The target, a thioesterase-like protein from Shewanellaceae: MANSNKCGTQKNSDKQENIDKLLSELQQTWYRTIPVSGFMKIMPVAYSDKEFRVTAPLEPNINLHQTMFAGSIYTLMTLTGWGMVWLQQSLADLQGDIVLVDAKVRYLAPIETAPVAKVSWPDTDMSVLSKGRRLKVKLEVKLYCGDSCCATFEGLYISKPKVSTPG

The starting binder, a nanobody: EVQLVESGGGLVQPGGSLRLSCAASGFTISDYFMSWVRQAPGKGLEWVSYIYGGDGFANYADSVKGRFTISRDNSKNTLYLQMNSLRAEDTASYYCARALSPGRVYDVWGQGTLVTVSS

Co-folded model of the target and the binder:
């Protein structure tokens, strides 16, 4: 039974706990608002050093060849990029409505085990959202089976700043 | 039916090493996040480490980073914690736990194994 410690001093473990909590909130947000992501069992694995990792098991995403269905591959990488923007907004205490506006995918090899998608955050000025302007960021997502890169994705994401009242 | 059983705890001198094991049954650890969580006498729970059973990605609390190594053997369905350079403040009951995410919400717990670091 894991509860946060009551503590009079800040620890580095508090920062990691906050990151892990955000990852769980992201997953709950996906499952609640994008039900297919729950069926796919998409799971954030970690965020550290500006790299975000996401996985999904093979079983619910299998195709007739016993490899991962191409639509699931695309969805996993799309949501990995979306989730990275969401994480950066949350870490900066900013809000915006995130949409994917353009994407390119390359399928490089069959995926025969649960893969891991990885995306790194570029140096992007998040403060545009607090100034009422749209955030625009291009993200590269790579999907790995073990050490082998099995797919690549490049997505252009736009986040539109929220007016403070719709709840 | 779903169970986690820890072993390998004991008394060890400061600077020593100890390896904990957690045998899982009733499920496949490769599908889950597996964690070590500890509780020092009279204190609350403190997260130590997690590993994603699929690809083996692991993360650690700052208090143990560089000294502890989490690992798993999917063929034995077993989680491990290698503890090196032990200190008195590492004295605690150590629990393994299962989760679907890193967010420290666990649905299965072991019974714990006691580690005492003392001269």
């Amino acid at each position: 039974m894991a509860n946060s410690n009551k503590c009079g001093t800040q620890k580095n473990s508090d920062k990691q706990e906050n990151i892990d909590k955000l990852l769980s909130e992201l997953q709950q947000t996906w499952y609640r608002t994008i039900p297919v992501s729950g069926f796919m069992k998409i799971m954030p694995v970690a965020y550290s050093d500006k790299e975000f990792r996401v996985t999904a098991p093979l079983e619910p995403n299998i195709n007739l060849h016993q490899t991962m269905f191409a639509g699931s591959i695309y969805t996993l990488m799309t949501l990995t990029g979306w989730g990275m923007v969401w994480l950066q907004q949350s870490l900066a205490d900013l809000q915006g409505d995130i949409v994917l506006v353009d994407a390119k995918v390359r399928y490089l090899a069959p995926i025969e085990t649960a893969p891991v998608a990885k995306v790194s955050w570029p140096d992007t000025d998040m403060s545009v959202l607090s100034k009422g302007r749209r955030l625009k960021v291009k993200l590269e997502v790579k999907l790995y089976c073990g050490d082998s890169c099995c797919a690549t994705f490049e997505g252009l994401y736009i986040s539109k700043p929220k007016v403070s009242t719709p709840g | 039916e779903v169970q986690l059983v820890e072993s390998g705890g004991g008394l060890v001198q400061p600077g020593g090493s100890l390896r904990l094991s957690c045998a899982a049954s009733g499920f496949t650890i490769s599908d889950y996040f597996m964690s070590w969580v500890r509780q020092a006498p009279g204190k609350g729970l403190e997260w130590v480490s997690y590993i994603y059973g699929g690809d083996g990605f692991a993360n650690y609390a700052d208090s143990v980073k560089g000294r502890f190594t989490i690992s798993r053997d999917n063929s034995k369905n077993t989680l491990y914690l290698q503890m090196n350079s032990l200190r008195a403040e590492d004295t605690a009951s150590y629990y393994c736990a299962r989760a679907l995410s890193p967010g420290r919400v666990y649905d299965v717990w072991g019974q714990g194994t006691l580690v005492t670091v003392s001269s």

The site had two parts. The target's strands offered a largely nonpolar patch at Met43, Pro44, Val45 and Ala46, bordered by Arg53, Thr55 and Val116. A helix beside them presented Gln16, the acidic Glu17 and Asp20, Leu23 and Ser24. The binder's CDR1 and CDR2 lay against the strands, while CDR3 reached across to the helix.

All structures and outcomes here were predicted by computer, and none was tested experimentally. Numbering is sequential along each chain and follows no antibody scheme. Every mutation was made in the binder, and each trial was compared with the best design so far, called the reference.

Trial 1 combined p.Ser101Gln and p.Pro102Ile in CDR3. Ser101 had hydrogen-bonded to the target's Ser24, and Pro102 had rested against its Asp20, Leu23, Pro44 and Val45. The pair seemed to diminish predicted affinity. No reliable pose emerged, so the contacts could not show which mutation was responsible.

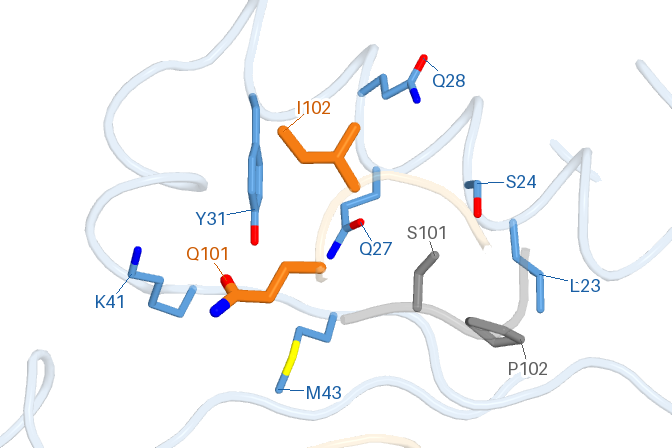
Mutations p.Ser101Gln and p.Pro102Ile are overlaid on the reference pose near target Leu23, Ser24 and Met43, with old side chains gray, new ones orange and target residues blue. Here and below, any dashes link polar atoms that lie close in one sampled model; the text counts only contacts that most of the models share.

Trial 2 made p.Tyr52Leu and p.Phe57Gln in CDR2. Tyr52 had covered target Met43, Val45 and Thr55, and Phe57 target Val45, Ala46 and Arg53. In this model, the mutations appeared to leave the binder worse at binding. Its placement became uncertain, perhaps because the strand surface needed at least one of these broad rings.

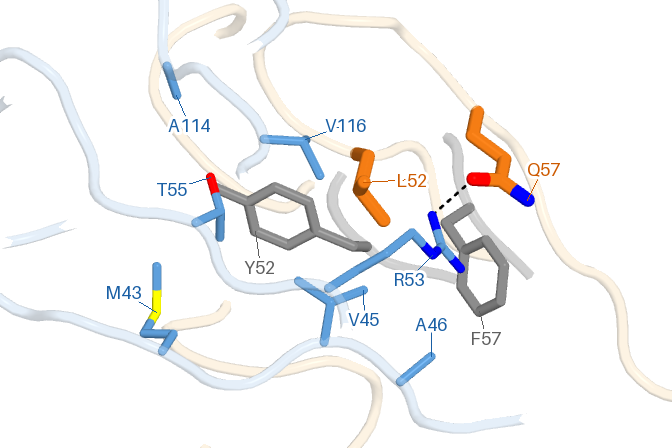
Mutations p.Tyr52Leu and p.Phe57Gln are shown with target Met43, Val45, Arg53 and Thr55.

Trial 3 paired p.Asn59Arg in CDR2 with p.Leu100Ile in CDR3. Asn59 had hydrogen-bonded to target Gln16, while Leu100 had only grazed target Gln27 and Met43. The predicted outcome was a less stable complex, without a dependable pose. Arginine may have been too long to replace the amide, but its effect was not isolated.

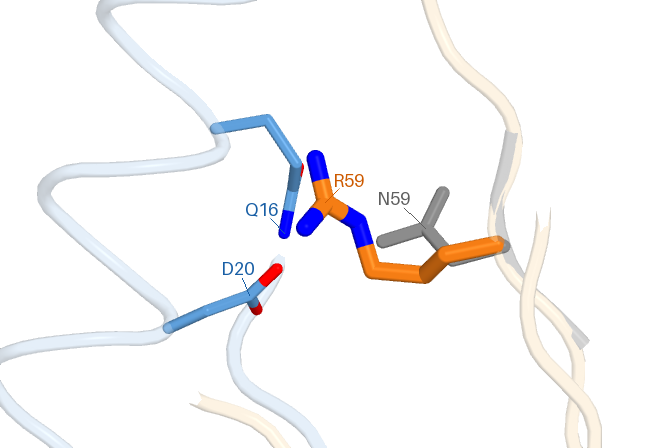
Mutation p.Asn59Arg is overlaid on the reference pose near target Gln16 and Asp20.

Trial 4 introduced p.Leu100Glu and p.Pro102Leu. Leu100 had sat at the fringe of the interface, and Pro102 had spanned the target's helix and strand. The pair seemed to enhance predicted affinity, and this variant became the reference.

In a shifted pose, Leu102 lay against target Asp20 and Leu23, and its backbone hydrogen-bonded to Ser24. Glu100 merely brushed target Met43, and Phe57 left target Val45. Replacing proline frees the backbone, which may have let the loop settle differently, although glutamate could also have contributed.

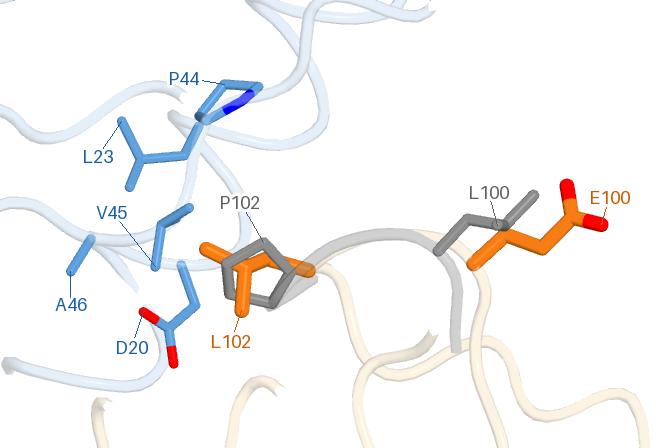
Mutations p.Leu100Glu and p.Pro102Leu are shown with target Asp20, Leu23, Pro44 and Val45.

Trial 5 tested p.Glu100Tyr with p.Arg104His. Glu100 had hardly reached target Met43, whereas Arg104, also in CDR3, had formed salt bridges with target Glu17 and Asp20. In this model, the binder appeared far worse at binding and could not be placed reliably. Lost charge pairing or added bulk at position 100 could have been responsible.

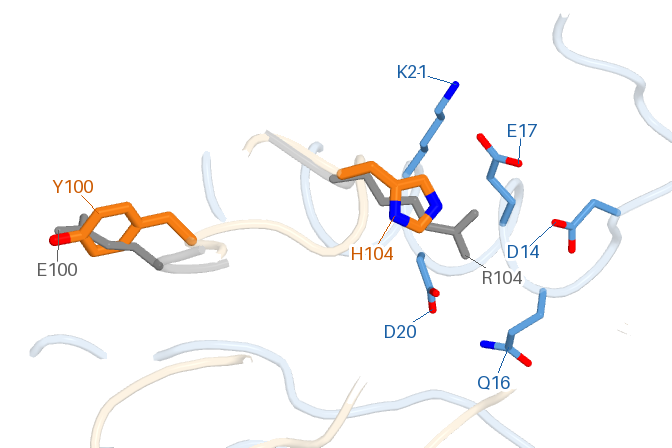
Mutations p.Glu100Tyr and p.Arg104His are overlaid on the reference pose near target Glu17 and Asp20.

Trial 6 made p.Leu102Val alone, where leucine had met target Asp20, Leu23 and Ser24. The predicted outcome was a more stable complex, and valine was carried forward. It kept the packing against Asp20 and Leu23 but not the backbone bond to Ser24. Phe33 gained contact with target Met43 and Phe57 regained target Val45, while Tyr52 lost Val45 and Asn59 lost target Gln16. A compact, beta-branched side chain probably fitted here better than leucine.

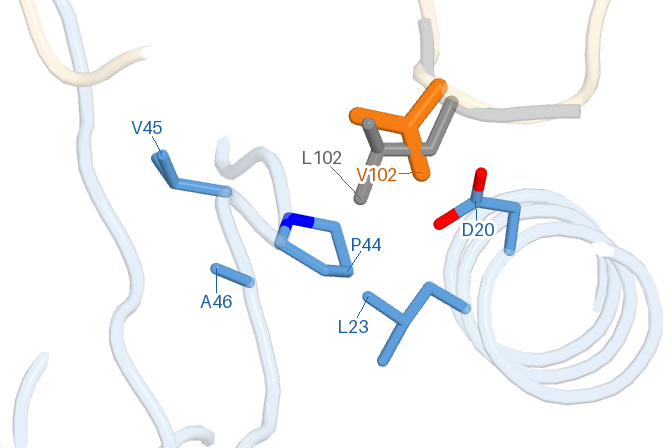
Mutation p.Leu102Val is shown with target Asp20, Leu23 and Pro44.

Trial 7 combined p.Asp55Asn in CDR2 with p.Gly103Ala in CDR3. Asp55 had formed a salt bridge with target Arg53 and touched Val116, while Gly103 had skimmed target Asp20 and Ser24. The pair seemed to diminish predicted affinity greatly. The binder moved, Asn55 hydrogen-bonded to target Thr55 instead, and Ala103 remained in only light contact. Losing the salt bridge was a plausible cause, as was restricting the loop at the former glycine.

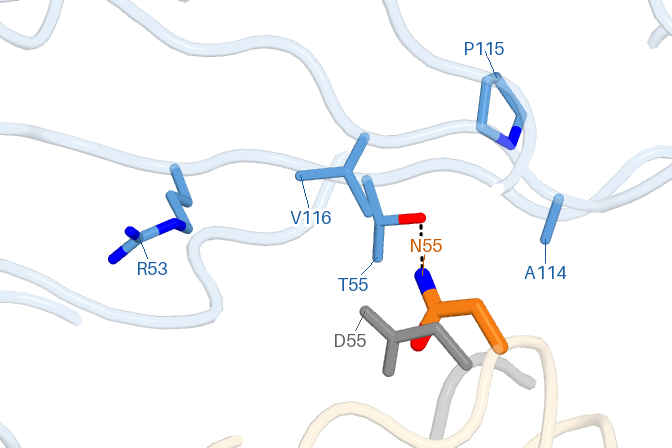
Mutation p.Asp55Asn is shown with target Arg53, Thr55 and Val116.

Trial 8 made p.Gly54Ala, at a CDR2 position with no consistent target contact. In this model, the mutation appeared to leave the binder worse at binding. The pose shifted, and Ala54 just reached target Ala114. That contact explained little, but glycine may have allowed a backbone turn that alanine disfavored.

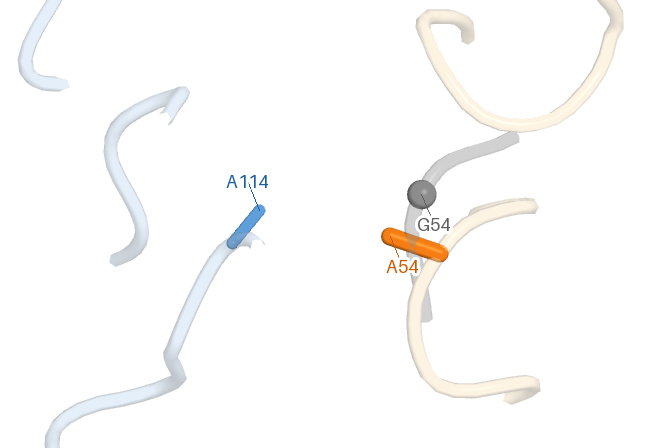
Mutation p.Gly54Ala is shown with target Ala114.

Trial 9 paired p.Tyr50Pro with p.Arg104Gly. Tyr50, in CDR2, had hydrogen-bonded to the backbone of target Val45, and Arg104 had lain along target Glu17 while pairing with Asp20. The predicted outcome was a much less stable complex with no trustworthy pose. Neither new side chain could supply those polar bonds, and proline may also have distorted the binder's backbone.

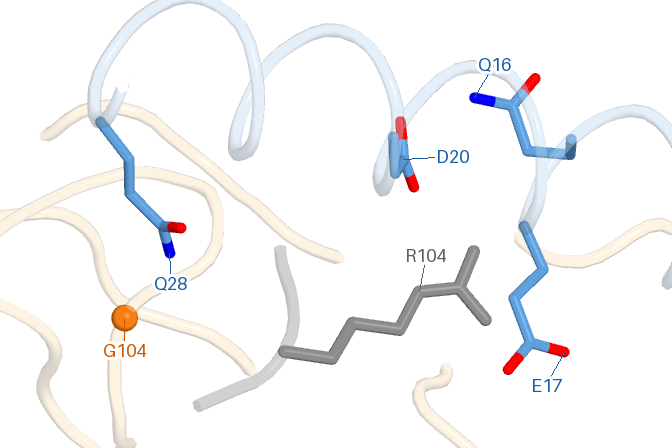
Mutation p.Arg104Gly is overlaid on the reference pose near target Glu17 and Asp20.

Trial 10 introduced p.Phe33Tyr and p.Val102Ala. Phe33, in CDR1, had covered target Met43 and Val45, and Val102 had met target Asp20 and Leu23. Together they seemed to diminish predicted affinity sharply, leaving the pose unresolved. A hydroxyl on the nonpolar patch, too little bulk at position 102, or both might have accounted for this.

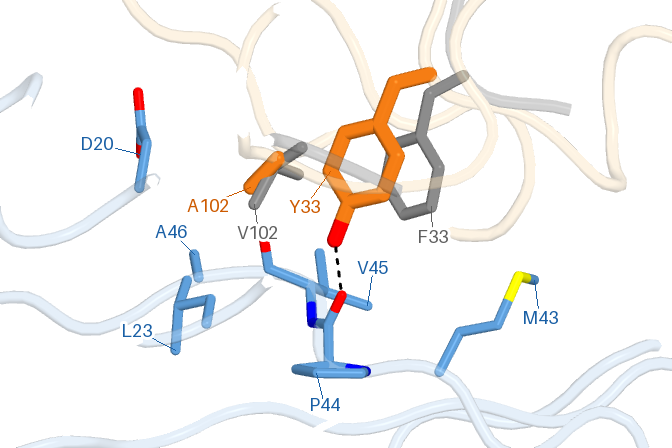
Mutations p.Phe33Tyr and p.Val102Ala are shown with target Asp20, Leu23, Met43 and Val45.

Trial 11 tested p.Tyr52Ile with p.Gly103Met. Tyr52 had rested on target Met43 and Thr55, and Gly103 had lightly touched target Asp20 and Ser24. In this model, the binder appeared far worse at binding.

Ile52 met target Val45 and Thr55, Met103 pressed on target Ser24, and the altered pose gave Glu100 a salt bridge to target Lys41. However, Ser101, Val102 and Arg104 lost their respective contacts with target Ser24, Leu23 and Glu17. The new interactions apparently did not make up for those given up.

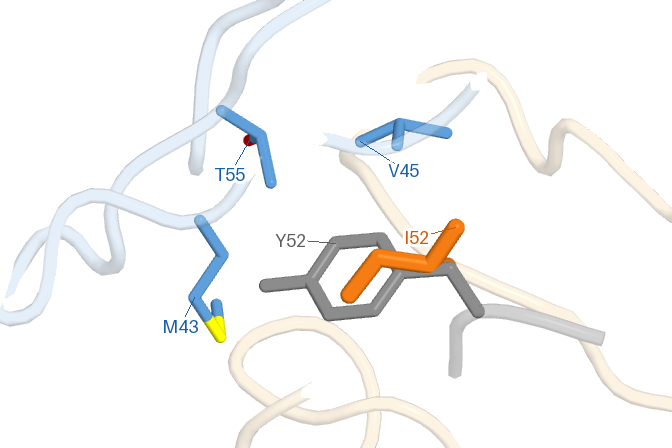
Mutation p.Tyr52Ile is shown with target Met43, Val45 and Thr55.

Trial 12 combined p.Tyr50Asn and p.Phe57Gln. Tyr50 had bonded to the backbone of target Val45, and Phe57 had lain over target Val45, Ala46 and Arg53. The predicted outcome was a strongly destabilized complex of uncertain geometry. Small polar amides probably lacked the reach and nonpolar surface of the rings.

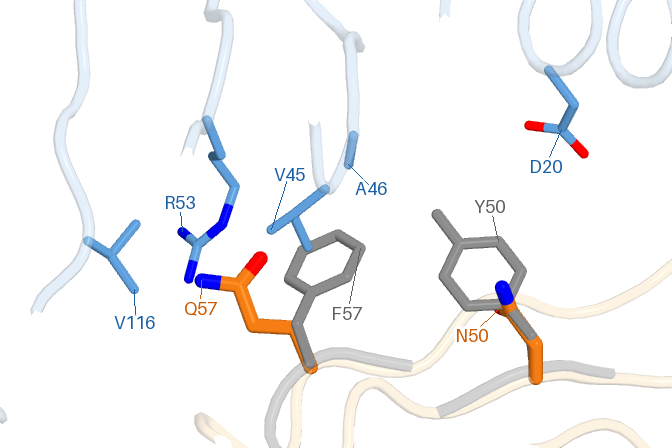
Mutations p.Tyr50Asn and p.Phe57Gln are overlaid on the reference pose near target Val45, Ala46 and Arg53.

Trial 13 replaced the same rings beside target Val45, using p.Tyr50Ile and p.Phe57Ile. This pair also seemed to diminish predicted affinity greatly, again without a reliable pose. Hydrophobicity alone therefore looked insufficient, and ring shape or the tyrosine hydroxyl probably mattered.

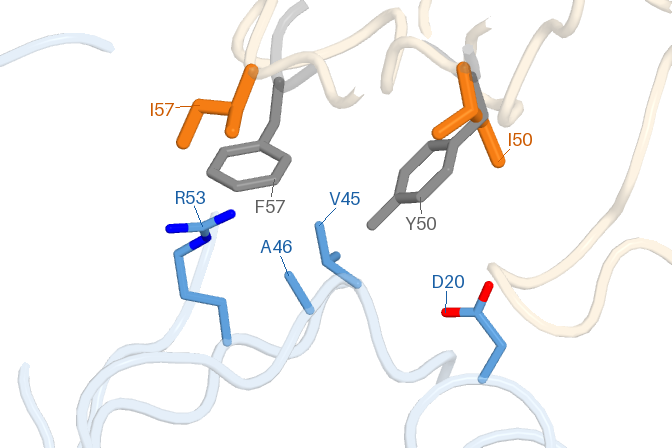
Mutations p.Tyr50Ile and p.Phe57Ile are shown with target Val45, Ala46 and Arg53.

Trial 14 paired p.Val102Ile with p.Arg104His. Val102 had touched target Asp20 and Leu23, and Arg104 had contacted target Glu17 and formed a salt bridge with Asp20. In this model, the mutations appeared to leave the binder far better at binding, and both entered the reference.

Ile102 kept valine's contacts and reached target Pro44. His104 lay against target Glu17 and Asp20, hydrogen-bonding to the latter. As the pose shifted, framework Trp47 gained target Asp14 and Glu17, and Tyr52 recovered target Val45 while Phe57 lost it. Closer packing along the helix may have outweighed the lost salt bridge. Ile102 and His104 had each appeared in a losing pair, in trials 1 and 5, so their value probably depended on their neighbors, and neither could be credited alone.

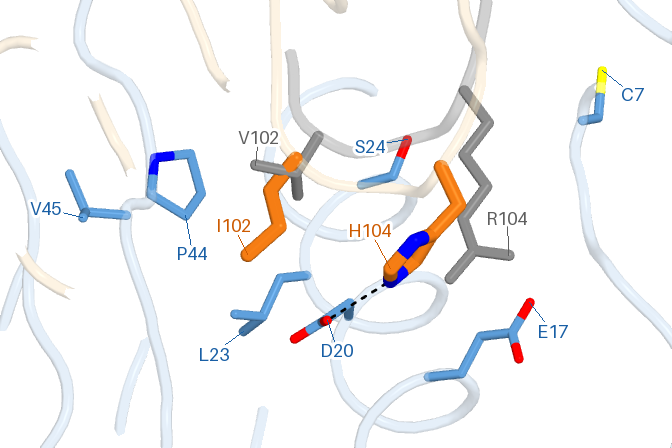
Mutations p.Val102Ile and p.Arg104His are shown with target Glu17, Asp20, Leu23 and Pro44.

Trial 15 made p.Tyr50Ile and p.His104Ile. Tyr50 had hydrogen-bonded to the backbone of target Val45, and His104 to target Asp20. The predicted outcome was a much less stable complex that could not be placed with confidence. An isoleucine side chain could form neither bond, which was a likely reason.

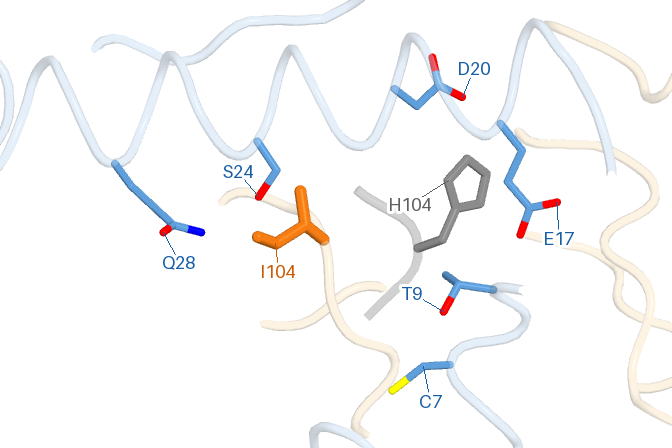
Mutation p.His104Ile is overlaid on the reference pose near target Glu17, Asp20 and Ser24.

The best design overall came from trial 14 and differed from the start by p.Leu100Glu, p.Pro102Ile and p.Arg104His. Its interface was confidently modelled, and it was predicted to bind far better than the starting nanobody.

Its sequence: EVQLVESGGGLVQPGGSLRLSCAASGFTISDYFMSWVRQAPGKGLEWVSYIYGGDGFANYADSVKGRFTISRDNSKNTLYLQMNSLRAEDTASYYCARAESIGHVYDVWGQGTLVTVSS

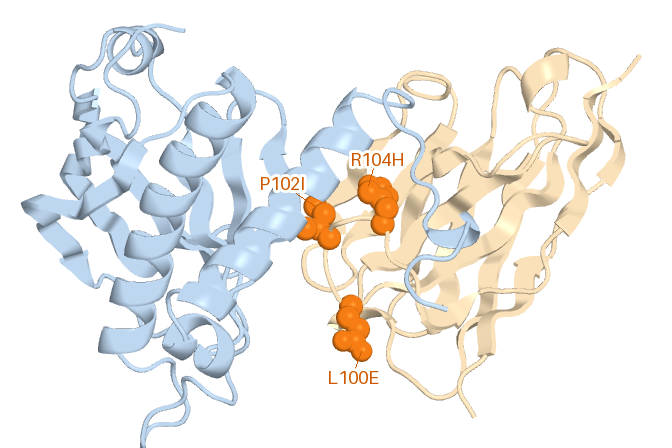
The final complex is shown with the target pale blue, the binder pale orange and side chains that differ from the start as orange spheres.

Against the target's strands, the predictions favored an aromatic surface made of the binder's Phe33, Tyr52 and Phe57, with Tyr50 hydrogen-bonding to the backbone of target Val45 and acidic Asp55 facing target Arg53. Against the helix, they favored a beta-branched hydrophobic residue at binder position 102, reaching target Leu23 and Pro44, and a hydrogen-bond donor at position 104 for target Asp20. Isoleucine with histidine was the best combination tried, supported by framework Trp47. Glu100 was retained without a demonstrated role of its own.

The predictions disfavored exchanging the CDR2 rings for aliphatic or amide side chains, neutralizing Asp55, enlarging Gly54 or Gly103, adding a hydroxyl to Phe33 while shrinking position 102, and removing the polar group at position 104. Of these changes, only the one at Gly54 was tested alone, so the other cautions rested on paired mutations.